The target is archaeal ribonuclease P protein component 4.

Target sequence: MVRRATIRRIARERMEILFEKAIKIHEREPELAMRYVQIARRIGMKTRVRIPRKYRRLVCRGCKQFVHPGCTLRVRVKPGGQPHITYTCLRCGHITRIPIKKTD

Starting antibody Fv, with each chain numbered sequentially: VH: EVQLVESGGGLVQPGGSLRLSCAASGFSISYYFIHWVRQAPGKGLEWVASISGYNDFTSYADSVKGRFTISADTSKNTAYLQMNSLRAEDTAVYYCARFYYYYSSSSGTLYLKTYWGQGTLVTVSS VL: DIQMTQSPSSLSASVGDRVTITCRASQSIDDLLAWYQQKPGKAPKLLIYSASSLQSGVPSRFSGSRSGTDFTLTISSLQPEDFATYYCQQFLGGRYTFGQGTKVEIK

All structures and binding changes here are computed predictions, and none has been confirmed by measurement.

## Trial 1: VH 56 and VL 32

VH aspartate 56 goes to glutamate and VL leucine 32 to tryptophan. The aspartate forms a salt bridge with target Arg41 and touches Lys64, while the leucine rests against target Thr88, Gly93 and Ile95.

The modelled interaction gets much weaker. No reliable pose emerges, so crowding by the bulky tryptophan is only a possibility.

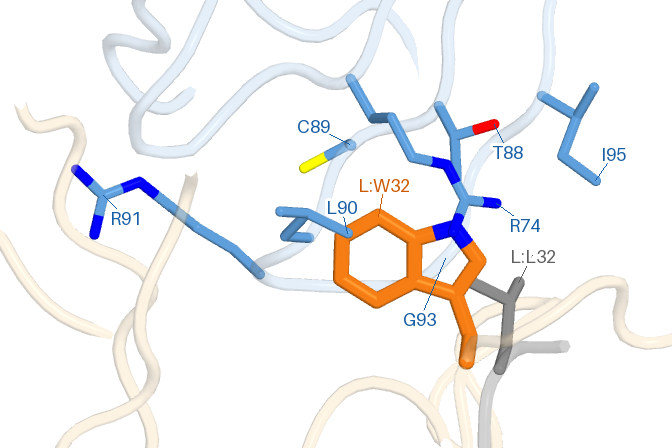
VL leucine 32 to tryptophan is overlaid on the earlier pose near target Thr88, Gly93 and Ile95, with the old side chain gray, the new one orange and the target blue. In every panel, a dashed line is a polar contact in that particular model; the text counts only contacts that most of the models share.

## Trial 2: VH 52 and VL 94

The edits are VH serine 52 to isoleucine and VL glycine 94 to arginine. The serine grazes target Gln65, and the glycine shares a backbone hydrogen bond with target Cys92.

Predicted affinity is far lower, and the binder's placement is uncertain. Either small residue may occupy a space too tight for its replacement.

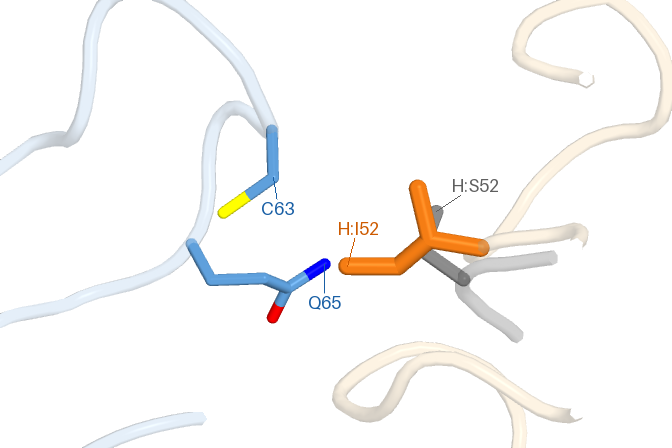
VH serine 52 to isoleucine is overlaid on the earlier pose beside target Cys63 and Gln65.

## Trial 3: VH 56 and 103, VL 31 and 32

VH aspartate 56 goes to alanine, VH tyrosine 103 to lysine, VL aspartate 31 to tyrosine and VL leucine 32 to asparagine. In that order, the old residues pair with target Arg41, lie against Glu27 and Cys71, pair with Arg74 and Arg76, and cover the Ile95 patch.

Together they are predicted to destabilize the complex severely, leaving no dependable pose. Removing an acid and adding a lysine near the target's arginines plausibly spoils the charge match.

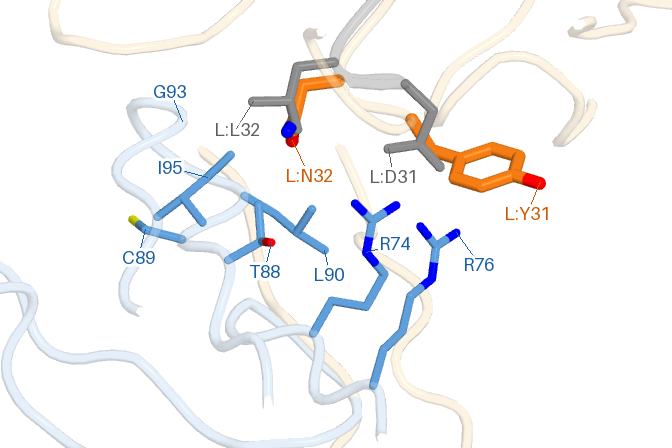
VL leucine 32 to asparagine and aspartate 31 to tyrosine are overlaid on the earlier pose near target Arg74, Arg76 and Ile95.

## Trial 4: VH 31 and 33

VH tyrosine 31 and phenylalanine 33 both go to glutamate. The tyrosine leans on target Met34 and Arg35, the phenylalanine on Cys63 and Gln65.

The modelled interaction is much weaker, with no clear docking arrangement. Charged, flexible side chains probably substitute poorly for broad rings.

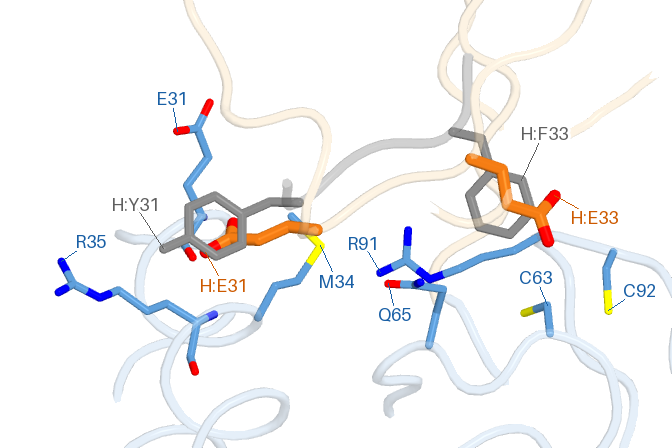
Glutamates replacing VH Tyr31 and Phe33 are overlaid on the earlier pose near target Met34, Arg35, Cys63 and Gln65.

## Trial 5: VH 30, 56 and 57, VL 92

The VH edits are serine 30 to asparagine, aspartate 56 to asparagine and phenylalanine 57 to tyrosine, alongside VL leucine 92 to tyrosine. The serine has no steady partner, while the others meet target Arg41, Cys63 and Ile95, respectively.

Predicted affinity is higher, and this becomes the current lead. VH Tyr57 covers target Gly62 and Cys63, VH Asn30 brushes target Gln38, and VL Tyr92 stays on target Ile95. The salt bridge from VH 56 disappears, but VH Asn55 now hydrogen bonds to the target Cys63 backbone and VH Tyr54 reaches target Gln65. A better-seated CDR-H2 may outweigh the lost charge pair.

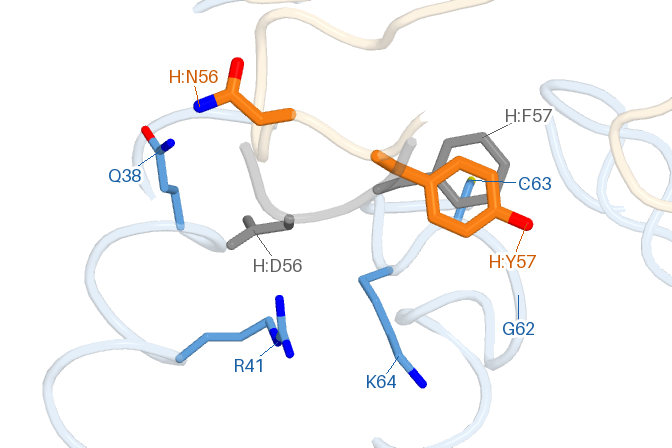
VH phenylalanine 57 to tyrosine and aspartate 56 to asparagine appear with target Arg41, Gly62 and Cys63.

## Trial 6: VH 54 and 102

VH tyrosine 54 goes to serine and tyrosine 102 to threonine. The first hydrogen bonds to target Met34 and Gln38 and nestles against them and Gln65. The second only skims target Cys71.

Predicted affinity falls far below the current lead's. Without a trustworthy pose, losing the well-connected ring at VH 54 is the likelier cause.

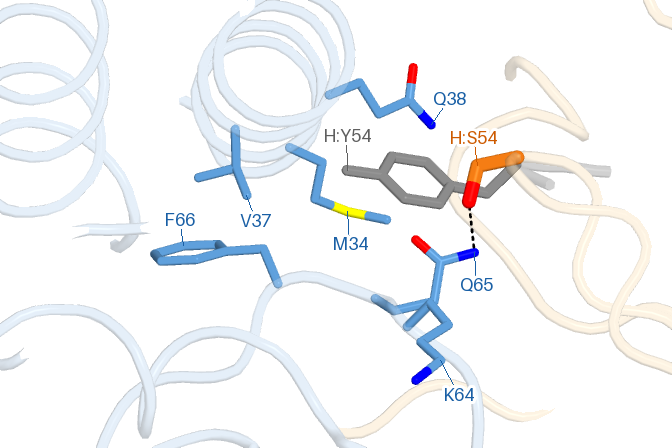
VH tyrosine 54 to serine is shown with target Met34, Gln38 and Gln65.

## Trial 7: VH 28 and 55

VH serine 28, which has no lasting contact, goes to lysine. VH asparagine 55, bonded to the target Cys63 backbone, goes to leucine.

The pair is predicted to destabilize the complex greatly, and no convincing pose results. Leucine's side chain cannot make that hydrogen bond, which may contribute.

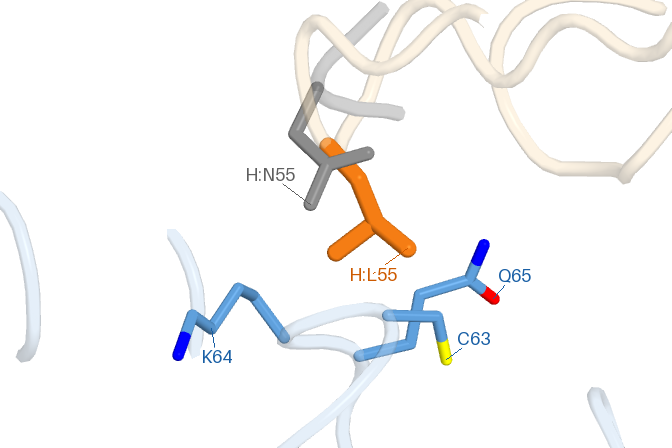
VH asparagine 55 to leucine is overlaid on the earlier pose near target Cys63, Lys64 and Gln65.

## Trial 8: VH 113 and VL 92

VH lysine 113, with no steady target contact, goes to glutamate. VL tyrosine 92, against target Ile95, returns to leucine.

The modelled interaction gets stronger, so both edits join the current lead. The leucine keeps the same contact, and VH Tyr103 gains a hydrogen bond to target Arg74 and packing against Leu90. VH Glu113 has no steady partner either, so any benefit is presumably indirect, through loop shape or attraction to this basic target.

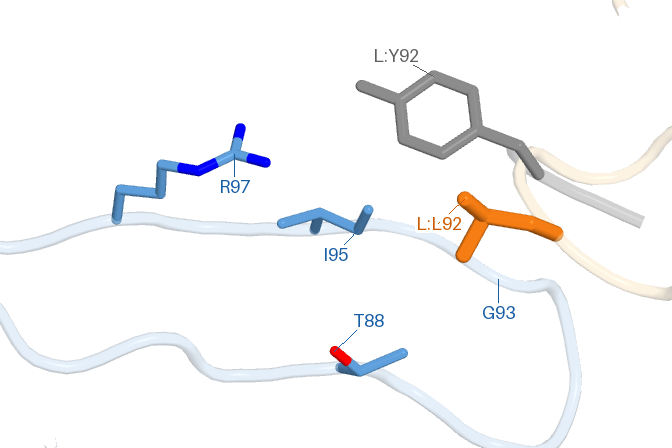
VL tyrosine 92 to leucine is shown with target Thr88, Gly93 and Ile95.

## Trial 9: VH 27 and 54

VH phenylalanine 27 goes to valine and tyrosine 54 to isoleucine. The phenylalanine grazes target Glu31. In the current lead, the tyrosine contacts target Gln38, Lys64 and Gln65 and hydrogen bonds to Arg41.

Predicted affinity is lower. Isoleucine keeps target Gln38 and Gln65 but misses Arg41 and Lys64, and VH Asn30 loses its hydrogen bonds. Tyrosine's reach and hydroxyl appear useful here.

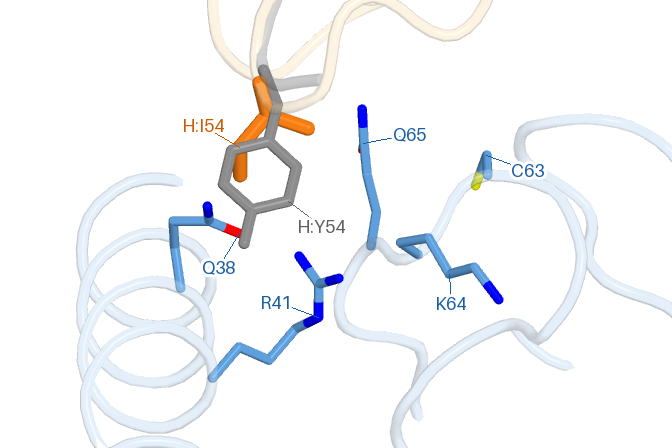
VH tyrosine 54 to isoleucine appears among target Gln38, Arg41, Lys64 and Gln65.

## Trial 10: VH 103 and VL 32

VH tyrosine 103 goes to proline and VL leucine 32 to histidine. Both touch target Leu90, and the tyrosine also hydrogen bonds to target Arg74 and, backbone to backbone, Cys71.

The modelled interaction weakens sharply, and the pose is unresolved. Proline lacks a backbone NH and restricts the loop, so it may disrupt the backbone pairing.

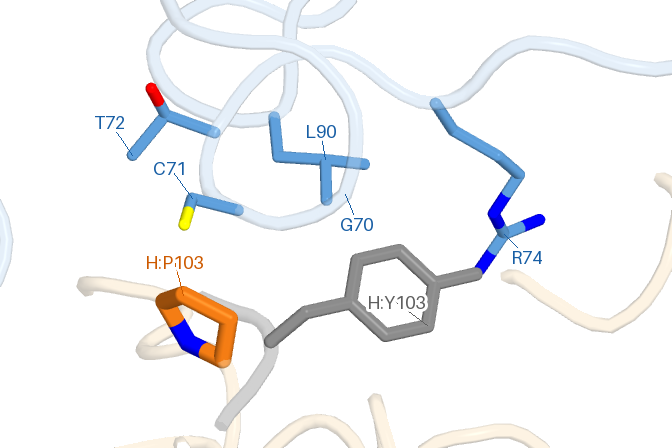
VH tyrosine 103 to proline is shown with target Cys71, Arg74 and Leu90.

## Trial 11: VH 32 and 101

VH tyrosine 32 goes to isoleucine and tyrosine 101 to proline. The former rests on target Glu31, and the latter lightly touches target Cys71, Thr72 and Leu90.

Predicted affinity is much lower. VH Pro101 and Leu110 settle against target Leu90, but VH Ile32 has no steady contact and VH Asn30 loses its hydrogen bonds. A loosened CDR-H1 probably costs more than the new packing returns.

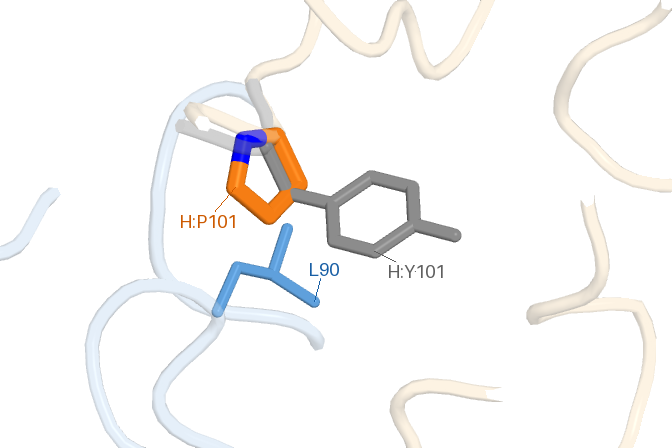
VH tyrosine 101 to proline appears beside target Leu90.

## Trial 12: VH 30, 107 and 108, VL 94

The VH edits are asparagine 30 to serine, serine 107 to tyrosine and glycine 108 to aspartate, with VL glycine 94 to arginine. The asparagine hydrogen bonds to target Gln38 and Gln65, and the VL glycine to target Cys92. The other two lack steady contacts.

This set is predicted to destabilize the complex heavily and yields no credible pose. The VL arginine also features in trial 2, making it a suspect, though neither trial isolates it.

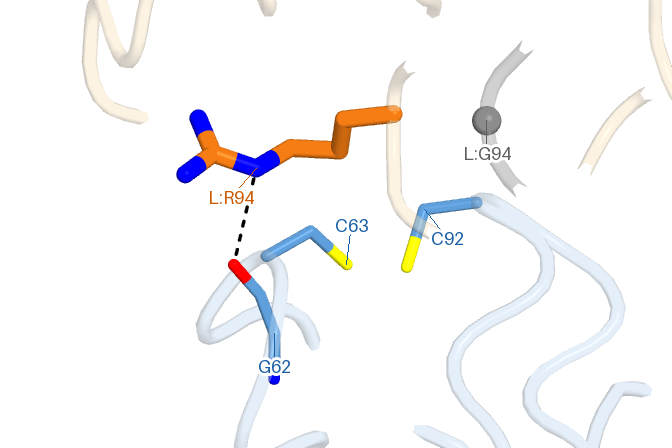
VL glycine 94 to arginine is shown with target Gly62, Cys63 and Cys92.

## Trial 13: VH 103 and VL 33

VH tyrosine 103 goes to glutamate and VL leucine 33 to phenylalanine. The tyrosine lies across target Gly70, Cys71, Arg74 and Leu90, while the leucine has no regular target contact.

The edits are predicted to stabilize the complex, and both enter the current lead. VH Glu103 keeps the backbone bond to target Cys71 and forms salt bridges with Arg74 and Arg76. That charge match likely outweighs losing the links from VL Asp30 to target Arg76 and VL Gly94 to target Cys92. VL Phe33 stays off the target, and its share is unknown.

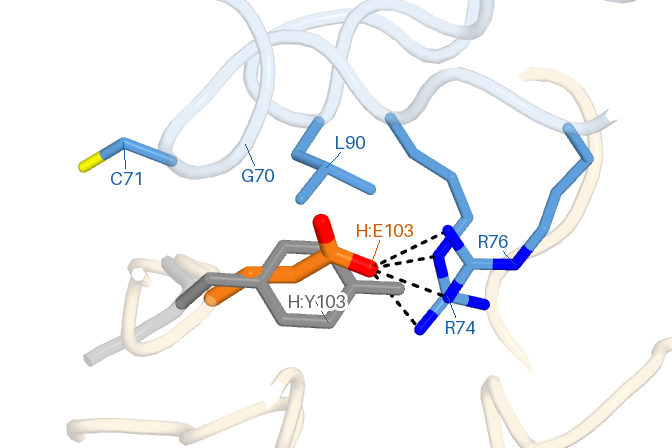
VH tyrosine 103 to glutamate appears with target Cys71, Arg74 and Arg76.

## Trial 14: VH 30, 101, 103 and 113

In VH, asparagine 30 goes to serine, tyrosine 101 to phenylalanine, glutamate 103 to tyrosine and glutamate 113 to lysine. The first bonds to target Gln38 and Gln65, the second grazes Thr72 and Leu90, and the third pairs with Arg74 and Arg76. The fourth has no steady partner.

The modelled interaction becomes far weaker. VH Phe101 meets target Leu90, but the pose shifts, the VH 103 salt bridges vanish and CDR-H1 loses contacts. The more positive CDR-H3 may suit this surface poorly.

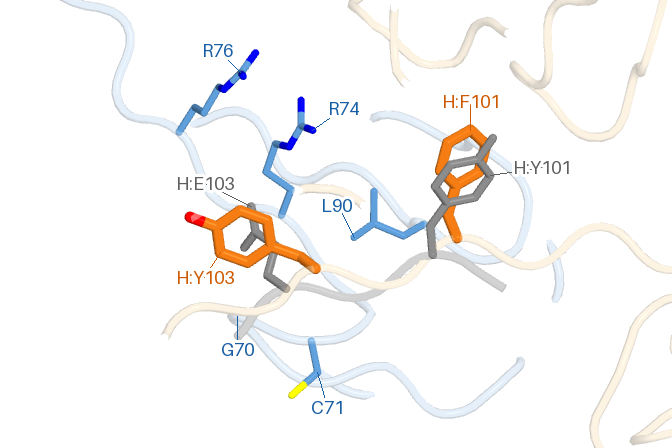
VH glutamate 103 to tyrosine and tyrosine 101 to phenylalanine appear with target Cys71, Arg74, Arg76 and Leu90.

## Trial 15: VH 31, 54 and 101, VL 91

VH tyrosine 31 goes to lysine, tyrosine 54 to threonine and tyrosine 101 to tryptophan, with VL phenylalanine 91 to valine. The first spans target Glu31, Met34, Arg35 and Gln38, the second meets Gln38, Arg41, Lys64 and Gln65, and the others border Leu90.

Predicted affinity drops steeply. VH Lys31 retains only target Glu31, and VH Thr54 finds new hydrogen bonds but misses target Arg41. The tryptophan contacts target Leu90 and the valine target Cys92. Lost aromatic coverage of the target helix is a plausible cause.

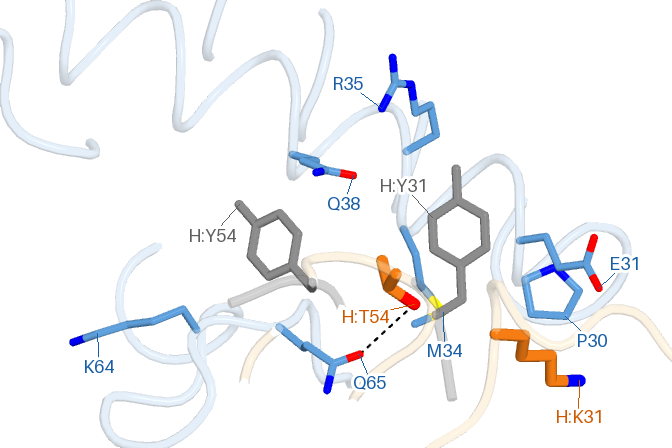
VH tyrosine 31 to lysine and tyrosine 54 to threonine appear with target Glu31, Met34, Gln38 and Gln65.

## Trial 16: VH 101 and VL 94

VH tyrosine 101 goes to tryptophan and VL glycine 94 to threonine. The tyrosine skims target Thr72 and Leu90, the glycine target Cys92 and Gly93.

The modelled interaction gets weaker. The tryptophan sits against target Leu90 and the threonine makes a backbone bond with target Cys92, while VH Tyr100 leaves target Thr72. These mostly added contacts do not explain the decline.

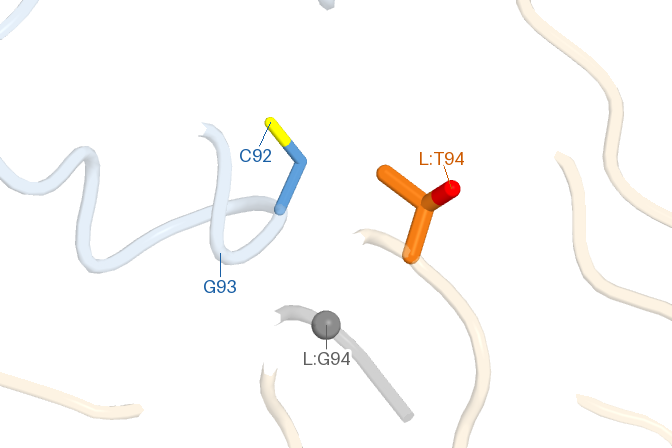
VL glycine 94 to threonine is shown with target Cys92 and Gly93.

## What the target wants

The best design overall comes from trial 13: VH: EVQLVESGGGLVQPGGSLRLSCAASGFSINYYFIHWVRQAPGKGLEWVASISGYNNYTSYADSVKGRFTISADTSKNTAYLQMNSLRAEDTAVYYCARFYYYESSSSGTLYLETYWGQGTLVTVSS VL: DIQMTQSPSSLSASVGDRVTITCRASQSIDDLFAWYQQKPGKAPKLLIYSASSLQSGVPSRFSGSRSGTDFTLTISSLQPEDFATYYCQQFLGGRYTFGQGTKVEIK

It differs from the start by VH Asn30, Asn56, Tyr57, Glu103 and Glu113, plus VL Phe33. Its predicted affinity is far higher, although confidence in the modelled interface is only moderate.

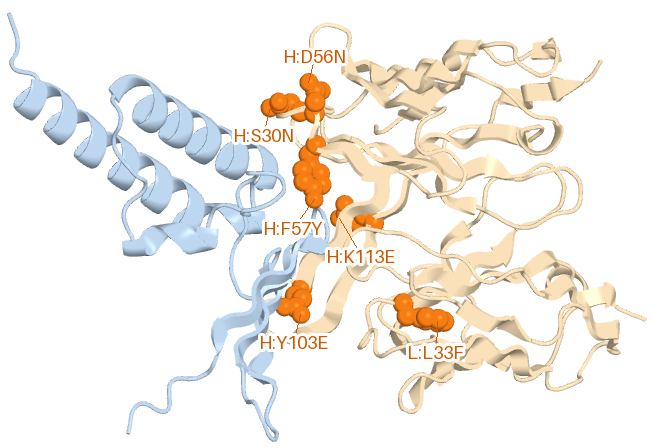
The final complex shows the target in pale blue and the binder in pale orange, with side chains that differ from the start as orange spheres.

The predictions favor acids facing the target's basic strand, with VH Glu103 and VL Asp30 and Asp31 covering target Arg74, Arg76 and Lys78. An acid at VH 56 appears dispensable.

They also favor aromatic rings at VH 31, 32 and 54 along the target helix, at VH 33 and 57 by target Cys63 and Cys92, and at VL 91 on target Leu90. Asparagines at VH 30 and 55 supply hydrogen bonds beside those rings.

Designs fare worse when they trade those rings for smaller or charged residues, put proline at VH 101 or 103, or enlarge VL Gly94. Because every trial combines edits, these preferences remain inferences for any single position.